User: How does a binder grip a helical surface where leucines lie among charged side chains? It has to cover the greasy patches without leaving the neighbouring charges stranded. My target is a pentatricopeptide repeat-containing protein from Acer, possibly just one domain of it, and my binder is a nanobody.

Target: MKARGLRPCLQIYNSIIHGYSRNGKFDEALLFLEEMKEINLARHTDTYGGLIQAYGKHKMYDEISTCLKNMKLGGCSPNYITYNLLIREFARGGLLERMERLQKSMLLKRMHLQSSTTCLPCSRFT

Starting nanobody: QVQLVESGGGLVQAEGSLRLSCLVSGDIDSIDVAGWYRQAPGKQREFVARIFRSGRIDYADSVRGRFTISKDNSKKTLYLQMGSLQPEDTAVYYCRLLGYIVYWGQGTQVTVSS

This is the structural model for those sequences.
Amino acid sequence: MKARGLRPCLQIYNSIIHGYSRNGKFDEALLFLEEMKEINLARHTDTYGGLIQAYGKHKMYDEISTCLKNMKLGGCSPNYITYNLLIREFARGGLLERMERLQKSMLLKRMHLQSSTTCLPCSRFT
Amino acid sequence: QVQLVESGGGLVQAEGSLRLSCLVSGDIDSIDVAGWYRQAPGKQREFVARIFRSGRIDYADSVRGRFTISKDNSKKTLYLQMGSLQPEDTAVYYCRLLGYIVYWGQGTQVTVSS
Repeated sequence: MKARGLRPCLQIYNSIIHGYSRNGKFDEALLFLEEMKEINLARHTDTYGGLIQAYGKHKMYDEISTCLKNMKLGGCSPNYITYNLLIREFARGGLLERMERLQKSMLLKRMHLQSSTTCLPCSRFT
Repeated sequence: QVQLVESGGGLVQAEGSLRLSCLVSGDIDSIDVAGWYRQAPGKQREFVARIFRSGRIDYADSVRGRFTISKDNSKKTLYLQMGSLQPEDTAVYYCRLLGYIVYWGQGTQVTVSS
């Protein structure tokens, strides 16, 4: 992905990572995430959001938990968009205990969420 | 704090075998990719083998068929079984993990005499 005399930017890395992730090619996405971390080019919040959504679509819920843990440890604070994606994916997977723990955690952190009786798909938000 | 301790290096004759170990202190379940790199004198560090959380394994072409990477989650240890060793395999071998950051071990010397 290197052009002559140019360095890849965050937008290029995010596009590549999200493209592989949407197609279920998570190993490839992780190699580009590794490259981002090696060169300290990381604004990781949007990167991790795309991974979380893709993992949920593929019913890979343990990988979502690892992703969130690594996000926090790497200094990327999850935001309200991140938590809404997590709640949606856990609800779709029937993981009600994990979903309820996230909702409680969001309330304790005083995050402002849309109080909706429907959890809208992420696709409407984009 | 995650720490990596490599062992198993040493001197071996050509066509010999060695098994490298990398003991991980810390939470290995947060690791997305684990692997081995090597650096020969005067050369840049190069990829040898990696194993993904998915179980997929990649090898460098120069070691495919001769080296086997594996892990034991209960022992928090990454292994590299090296067979049919040749003098060009002489290098310092490094354990590398992708977690929330990239972690490197201190390295272990492998020397293959002809």

Reply: Every structure and binding outcome here is a prediction, with no experimental measurement behind it. Numbering runs sequentially along each chain, not by an antibody scheme.

The nanobody's CDR1 loop starts against target Leu30, Lys69 and Asn70, and CDR2 against Asp27, Glu28, Leu31 and Thr66. CDR3 meets target Glu34, Lys37, Glu38, Asn70, Leu73 and Gly74. The best design so far serves as the template for each variant.

User: Which binds more tightly, the starting template or D27L+F52Y+I101V?

Reply: The template is predicted to, by far. The variant has no reliable pose. Binder Leu27 cannot keep the aspartate's salt bridge to target Lys69, and Tyr52 adds a hydroxyl to a CDR2 ring that lay against target Asp27 and Leu31. Binder Ile101 only grazed target Lys37. No single change can be blamed.

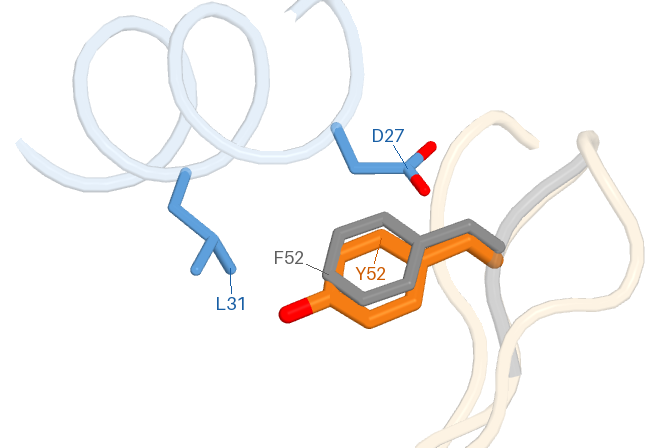
F52Y beside target Asp27 and Leu31, with the old side chain gray, the new one orange and target residues blue. In every panel, a dashed line is a polar contact in that particular model; some don't hold up in repeat predictions, and the text doesn't count them.

User: Does binding survive S30Y+F52S+R53S intact?

Reply: No, predicted binding weakens and the pose shifts. Binder Tyr30 hydrogen-bonds to target Asn70, as the serine's backbone did, and reaches Leu73. But in CDR2, Ser52 loses the ring's contacts with target Asp27 and Leu31, and Ser53 gives up Thr66. Shrinking both probably removes too much packing.

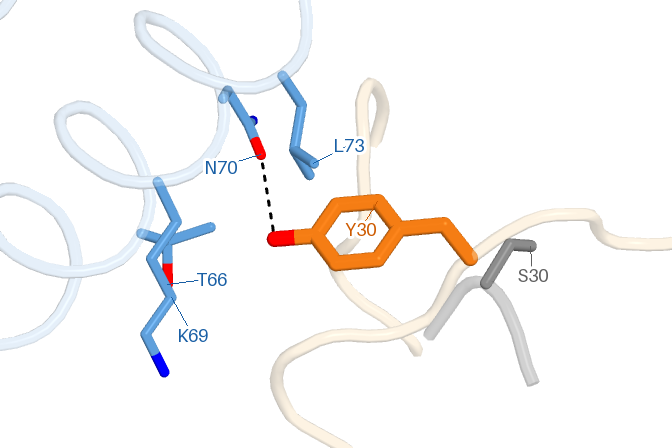
S30Y near target Asn70 and Leu73, with the old binder laid onto the new pose.

User: Does the nanobody bind better with L98F+Y100D?

Reply: Yes, better in the prediction, so this becomes the template. In CDR3, Phe98 keeps the leucine's contacts with target Glu34 and Lys37 and adds Leu33, plausibly burying more nonpolar surface. Binder Asp100 loses the tyrosine's contact with target Gly74, but stays against Asn70 and Leu73 and makes backbone hydrogen bonds to Lys37 and Asn70. Either change could be responsible.

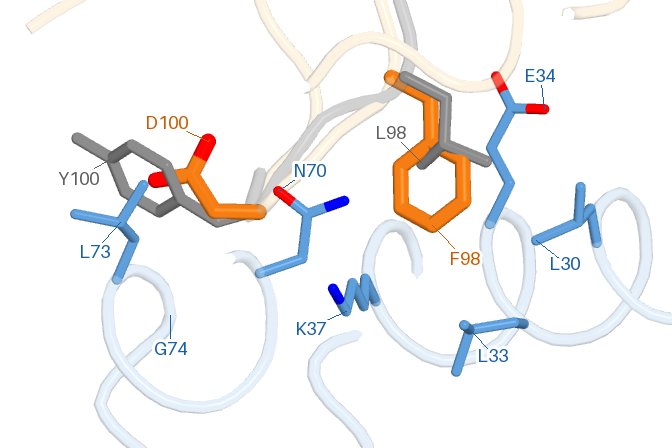
L98F+Y100D with target Leu33, Glu34, Lys37, Asn70 and Leu73.

User: How does S30T+D100R compare with the new template?

Reply: Its predicted binding is far weaker, with no dependable pose. Binder Arg100 puts a long positive side chain where aspartate sat near target Lys37, which may cause repulsion. Thr30 adds a branch where the binder's backbone bonded to target Asn70.

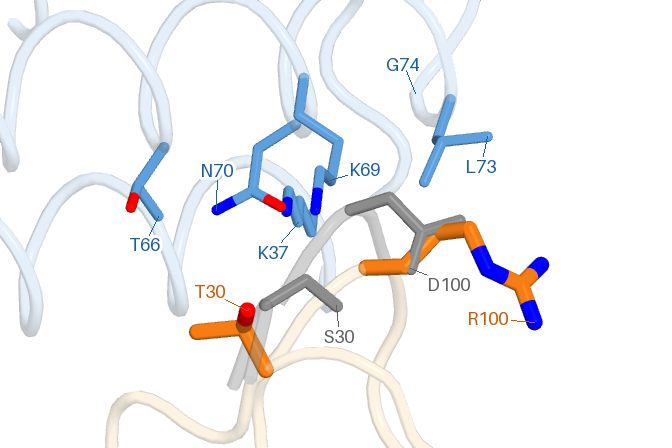
S30T+D100R near target Lys37, Asn70 and Leu73.

User: Does binding hold up under R50T+F98Y+G99N?

Reply: No, it is predicted to weaken sharply, and the placement is uncertain. Binder Thr50 is probably too short to replace arginine against target Leu31. Tyr98 brings a hydroxyl toward target Leu33, and Asn99 may restrict a CDR3 backbone that glycine left flexible.

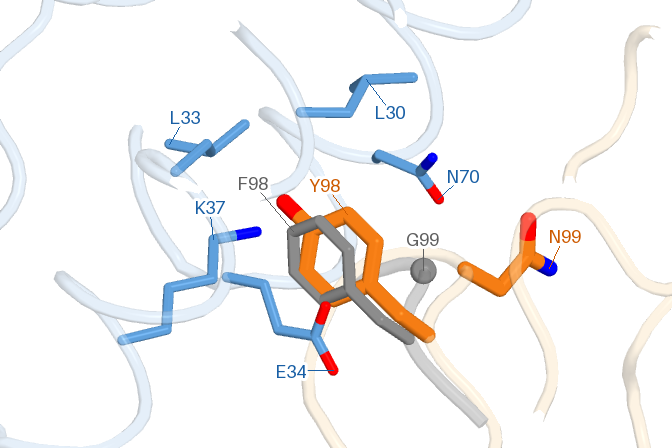
F98Y+G99N near target Leu33, Lys37 and Asn70, with the variant laid onto the template's pose.

User: Is binding better with F98A+D100F?

Reply: No, it is modelled as much worse, without a trustworthy pose. Binder Ala98 removes the ring that covered target Leu33, Glu34 and Lys37. A ring at binder position 100, replacing the aspartate beside target Lys37 and Asn70, apparently cannot compensate.

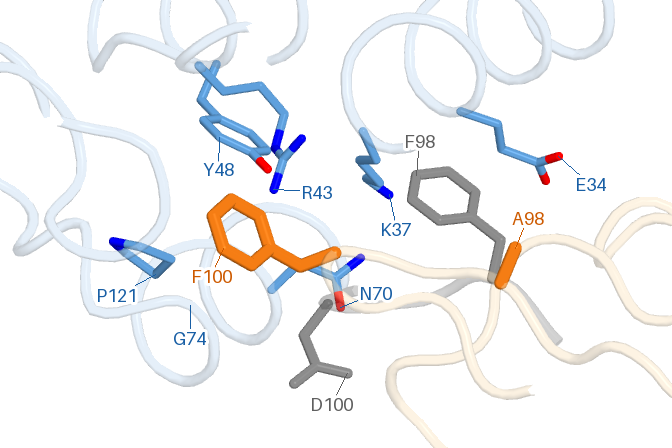
F98A+D100F with target Glu34, Lys37, Asn70 and Gly74.

User: Which binds more tightly, S30N+D32E or the template?

Reply: The variant is expected to, and it becomes the template. In CDR1, Asn30 keeps the backbone bond to target Asn70, adds a side-chain hydrogen bond to it, and rests against Lys69 and Asn70. Amides pair well because each can both donate and accept. Binder Glu32 retains the aspartate's contacts with target Leu30 and Asn70. The visible gain is at Asn30, though the changes came together.

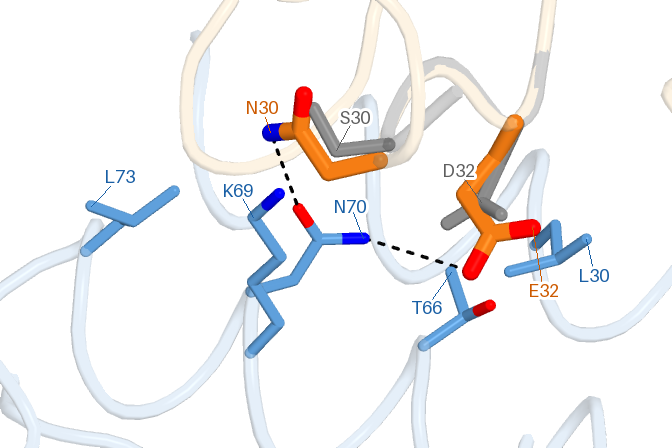
S30N+D32E with target Leu30, Lys69 and Asn70.

User: Does binding survive D27I+E32L?

Reply: Yes, predicted binding is about the same, and the template stays. Binder Ile27 loses the salt bridge to target Lys69, while Leu32 keeps Leu30 but loses the bond to Asn70. Those polar links may contribute little, or leucine against leucine may offset their loss.

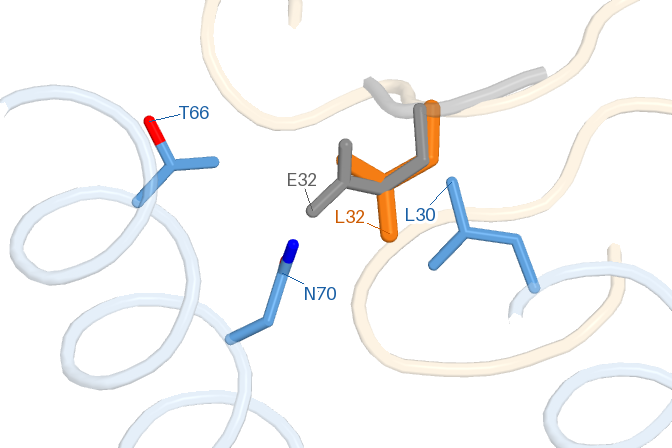
E32L beside target Leu30, Thr66 and Asn70.

User: Does R53F+S54T+G99N improve binding?

Reply: No, the prediction is far worse. Binder Arg53 only brushed target Thr66, whereas Phe53 nestles against Leu30, Tyr55, Met60 and Glu63. Binder Thr54 keeps the bond to target Asp27, and Asn99 makes little contact. Although new contacts form elsewhere, binder Arg96 loses its salt bridge to target Glu38 and its packing against Glu34, and Asn30 its packing against Asn70. The new patch may pull the nanobody off more useful contacts.

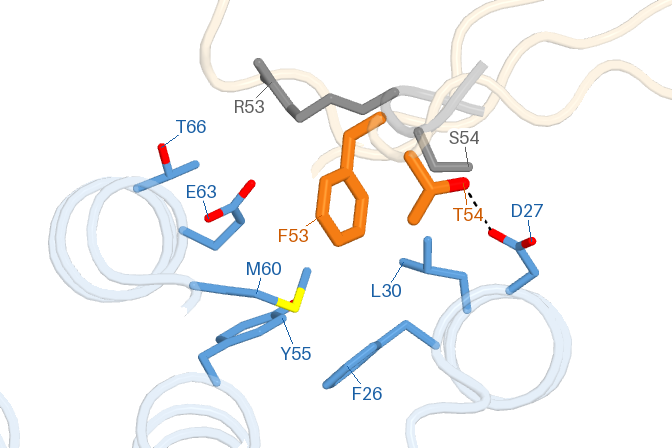
R53F+S54T with target Asp27, Leu30, Tyr55, Met60 and Glu63.

User: Between S54Q+R96H+F98D and the template, which binds more tightly?

Reply: The template, by a wide predicted margin, and the variant finds no convincing pose. Binder His96 is short and mostly neutral, a poor substitute for the arginine bridging target Glu34 and Glu38. Asp98 replaces a ring with a negative charge beside that same Glu34. Gln54 may be too long to copy the serine's bond to target Asp27.

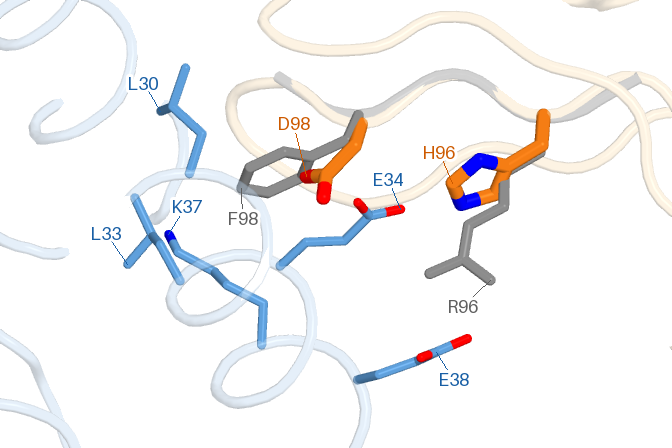
R96H+F98D near target Glu34, Lys37 and Glu38, with the variant laid onto the template's pose.

User: Does binding stay intact with E32Y+D100T?

Reply: No, computed binding is much weaker. Yet binder Tyr32 keeps target Leu30 and the bond to Asn70 while reaching Thr66. Binder Thr100 keeps the backbone bonds to target Lys37 and Asn70 and adds a side-chain bond to Asn70. The contacts don't explain the drop, though both changes remove a negative charge.

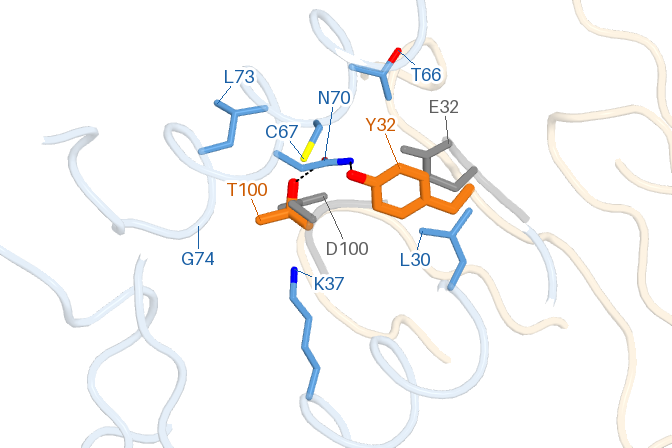
E32Y+D100T with target Leu30, Lys37, Thr66 and Asn70.

User: Does the nanobody bind better with V33H+F98H?

Reply: No, it is predicted to bind worse. Binder Val33 in CDR1 hardly met target Glu34, while His33 bonds to it and touches Leu31. Binder His98 keeps the phenylalanine's contacts, adds target Leu30 and bonds to Lys37, whose backbone partner shifts from binder Asp100 to Gly99. Burying polar rings among leucines may cost more than the new bonds repay.

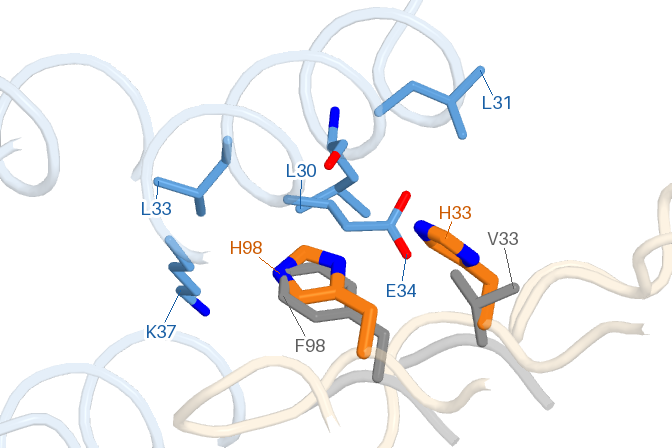
V33H+F98H with target Leu30, Leu31, Leu33, Glu34 and Lys37.

User: Which binds more tightly, the template or V33I+I101G+V102L?

Reply: The variant, according to the prediction, so it is the new template. Binder Ile33 reaches target Leu30, Leu31 and Glu34, extending nonpolar cover beyond the valine's. In CDR3, Leu102 adds target Glu34 to the valine's contact with Glu38, and Gly101 replaces a side chain with no steady partner. Binder Asp100 loses its backbone bond to target Lys37, but the added packing seems to outweigh that.

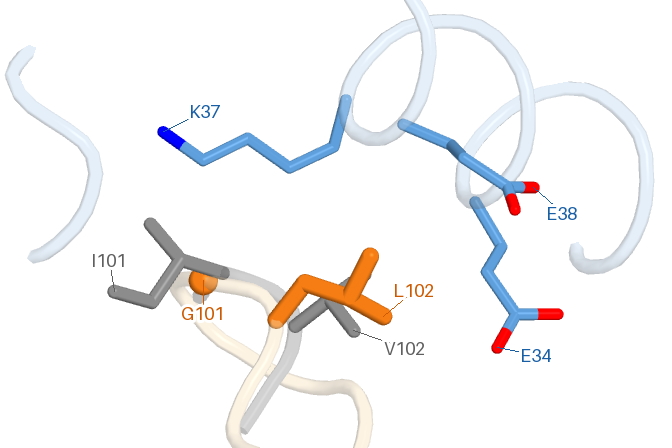
I101G+V102L beside target Glu34, Lys37 and Glu38.

User: Does binding survive I33M+F98L intact?

Reply: No, it weakens in the model. Binder Met33 loses target Leu30, and Leu98 trades Leu33 for Lys37, although binder Asp100 regains its backbone bond to that lysine. Both replacements are nonpolar, so shape probably matters: each uncovers a target leucine.

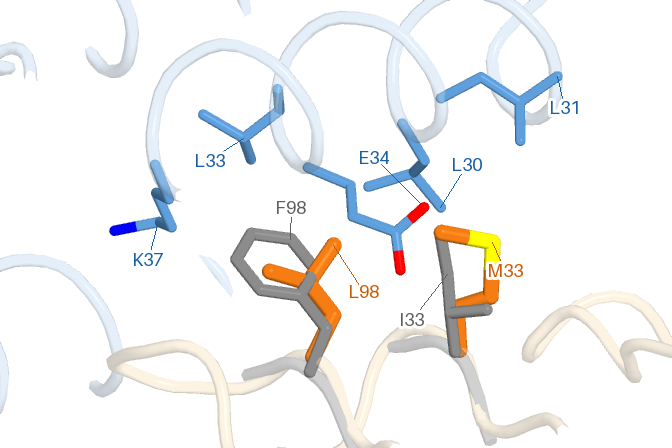
I33M+F98L with target Leu30, Leu31, Leu33, Glu34 and Lys37.

User: Is binding better with R96F+G99K+G101L?

Reply: No, it is expected to be far worse, and no pose is reliable. Binder Phe96 cannot form the arginine's salt bridges to target Glu34 and Glu38. Lys99 and Leu101 replace glycines that only skimmed target Asn70 and Lys37, and may crowd or stiffen CDR3.

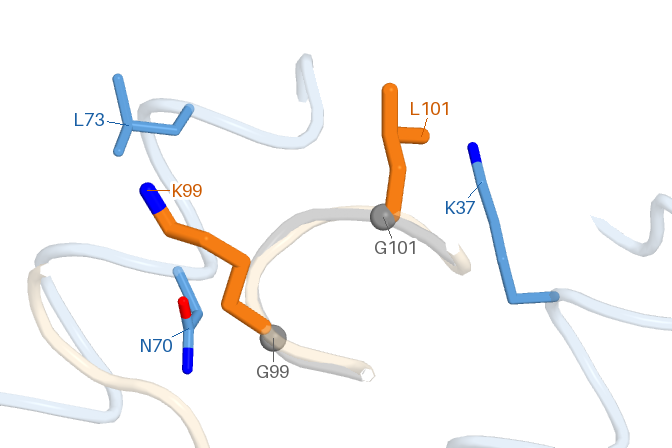
G99K+G101L near target Lys37, Asn70 and Leu73, with the variant laid onto the template's pose.

User: Compare F52L+R56Y with the template: which binds more tightly?

Reply: The template is strongly favored in the prediction. Binder Leu52 still touches target Asp27 and Leu31, but with a smaller side chain. Tyr56 stays against target Asp27 yet loses the salt bridge to Glu28, and binder Leu102 slips from Glu34 to Lys37. Removing a positive charge from this acidic patch is a plausible cause.

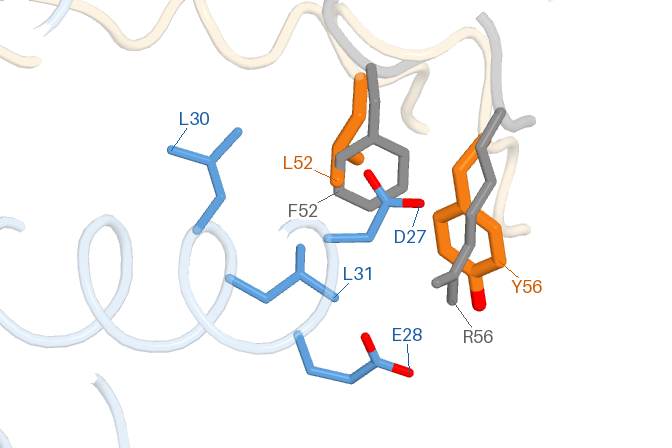
F52L+R56Y with target Asp27, Glu28 and Leu31.

User: Does binding hold with N30S+G101L?

Reply: No, predicted binding falls steeply. Binder Ser30 keeps the backbone bond to target Asn70 but loses the side-chain bond and packing there. Binder Leu101 reaches target Leu73, while Arg96 loses Glu34 and Phe98 loses Leu33. This suggests that the added bulk displaces CDR3, though the serine may share the blame.

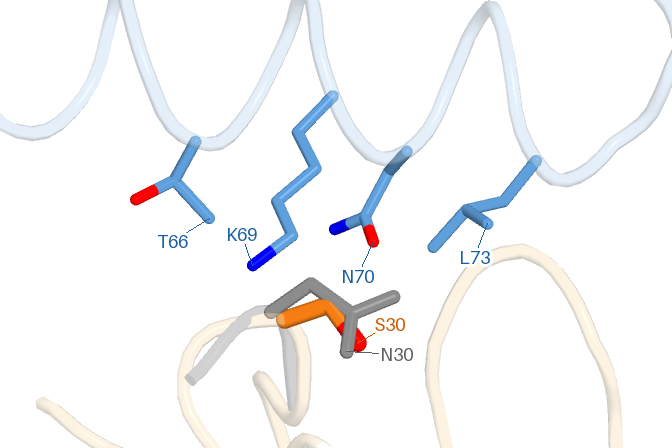
N30S beside target Lys69 and Asn70.

User: Does the nanobody bind better with R50Q+F98T?

Reply: No, the computed result is far worse, with no settled pose. Binder Gln50 shortens and neutralizes the side chain that lay on target Leu31. Thr98 is probably too small and polar to cover target Leu33 and Glu34 as the ring did.

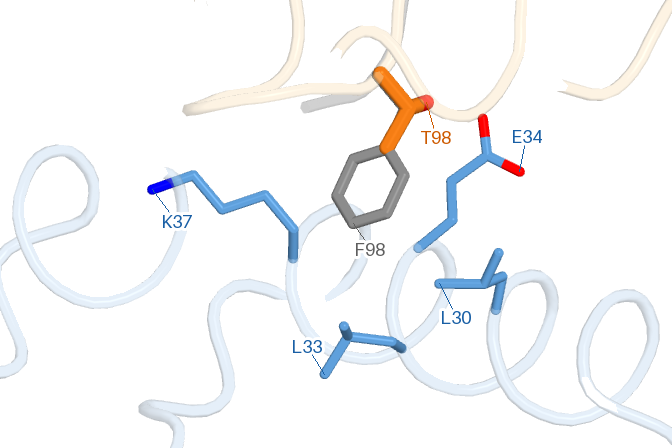
F98T near target Leu33 and Glu34, with the variant laid onto the template's pose.

User: Which design is best overall?

Reply: The one carrying S30N+D32E+V33I+L98F+Y100D+I101G+V102L. It is predicted to bind far better than the start, with a confidently modelled interface.

Final nanobody: QVQLVESGGGLVQAEGSLRLSCLVSGDIDNIEIAGWYRQAPGKQREFVARIFRSGRIDYADSVRGRFTISKDNSKKTLYLQMGSLQPEDTAVYYCRLFGDGLYWGQGTQVTVSS

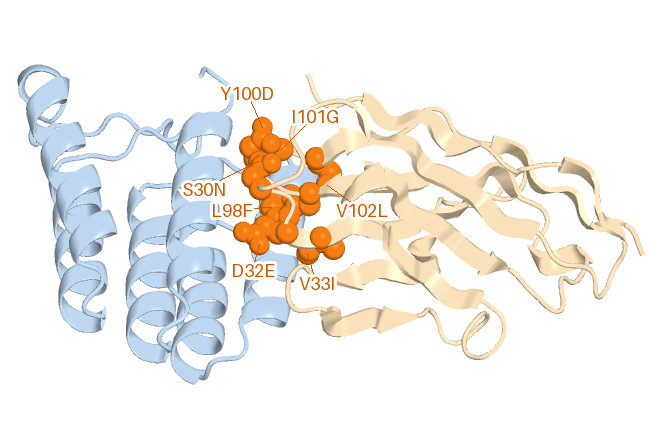
The whole final complex, with the target pale blue, the binder pale orange and side chains that differ from the start as orange spheres.

User: So what does this target want from a binder?

Reply: The predictions favor nonpolar cover for target Leu30, Leu31 and Leu33, supplied by binder Ile33, Phe52 and Phe98 and the long chain of Arg50. Around this core they favor matched charges: binder Arg96 against target Glu34 and Glu38, with Leu102 packed alongside, and Arg56 against Glu28. Binder Ser54 bonds to target Asp27, while the Asn30 amide and Asp100 backbone hold target Asn70. Binder positions 27 and 32 look more forgiving, since they accepted aliphatic side chains together.

The predictions argue against small or polar replacements for binder Phe98, removing the salt-bridging arginines, replacing Asp100, and adding bulk at Gly99 or Gly101. These remain inferences, because every variant combined changes. Extra contacts alone are a poor guide, especially when they bury polar groups among the leucines or come at the expense of binder Arg96's hold on the target's glutamates.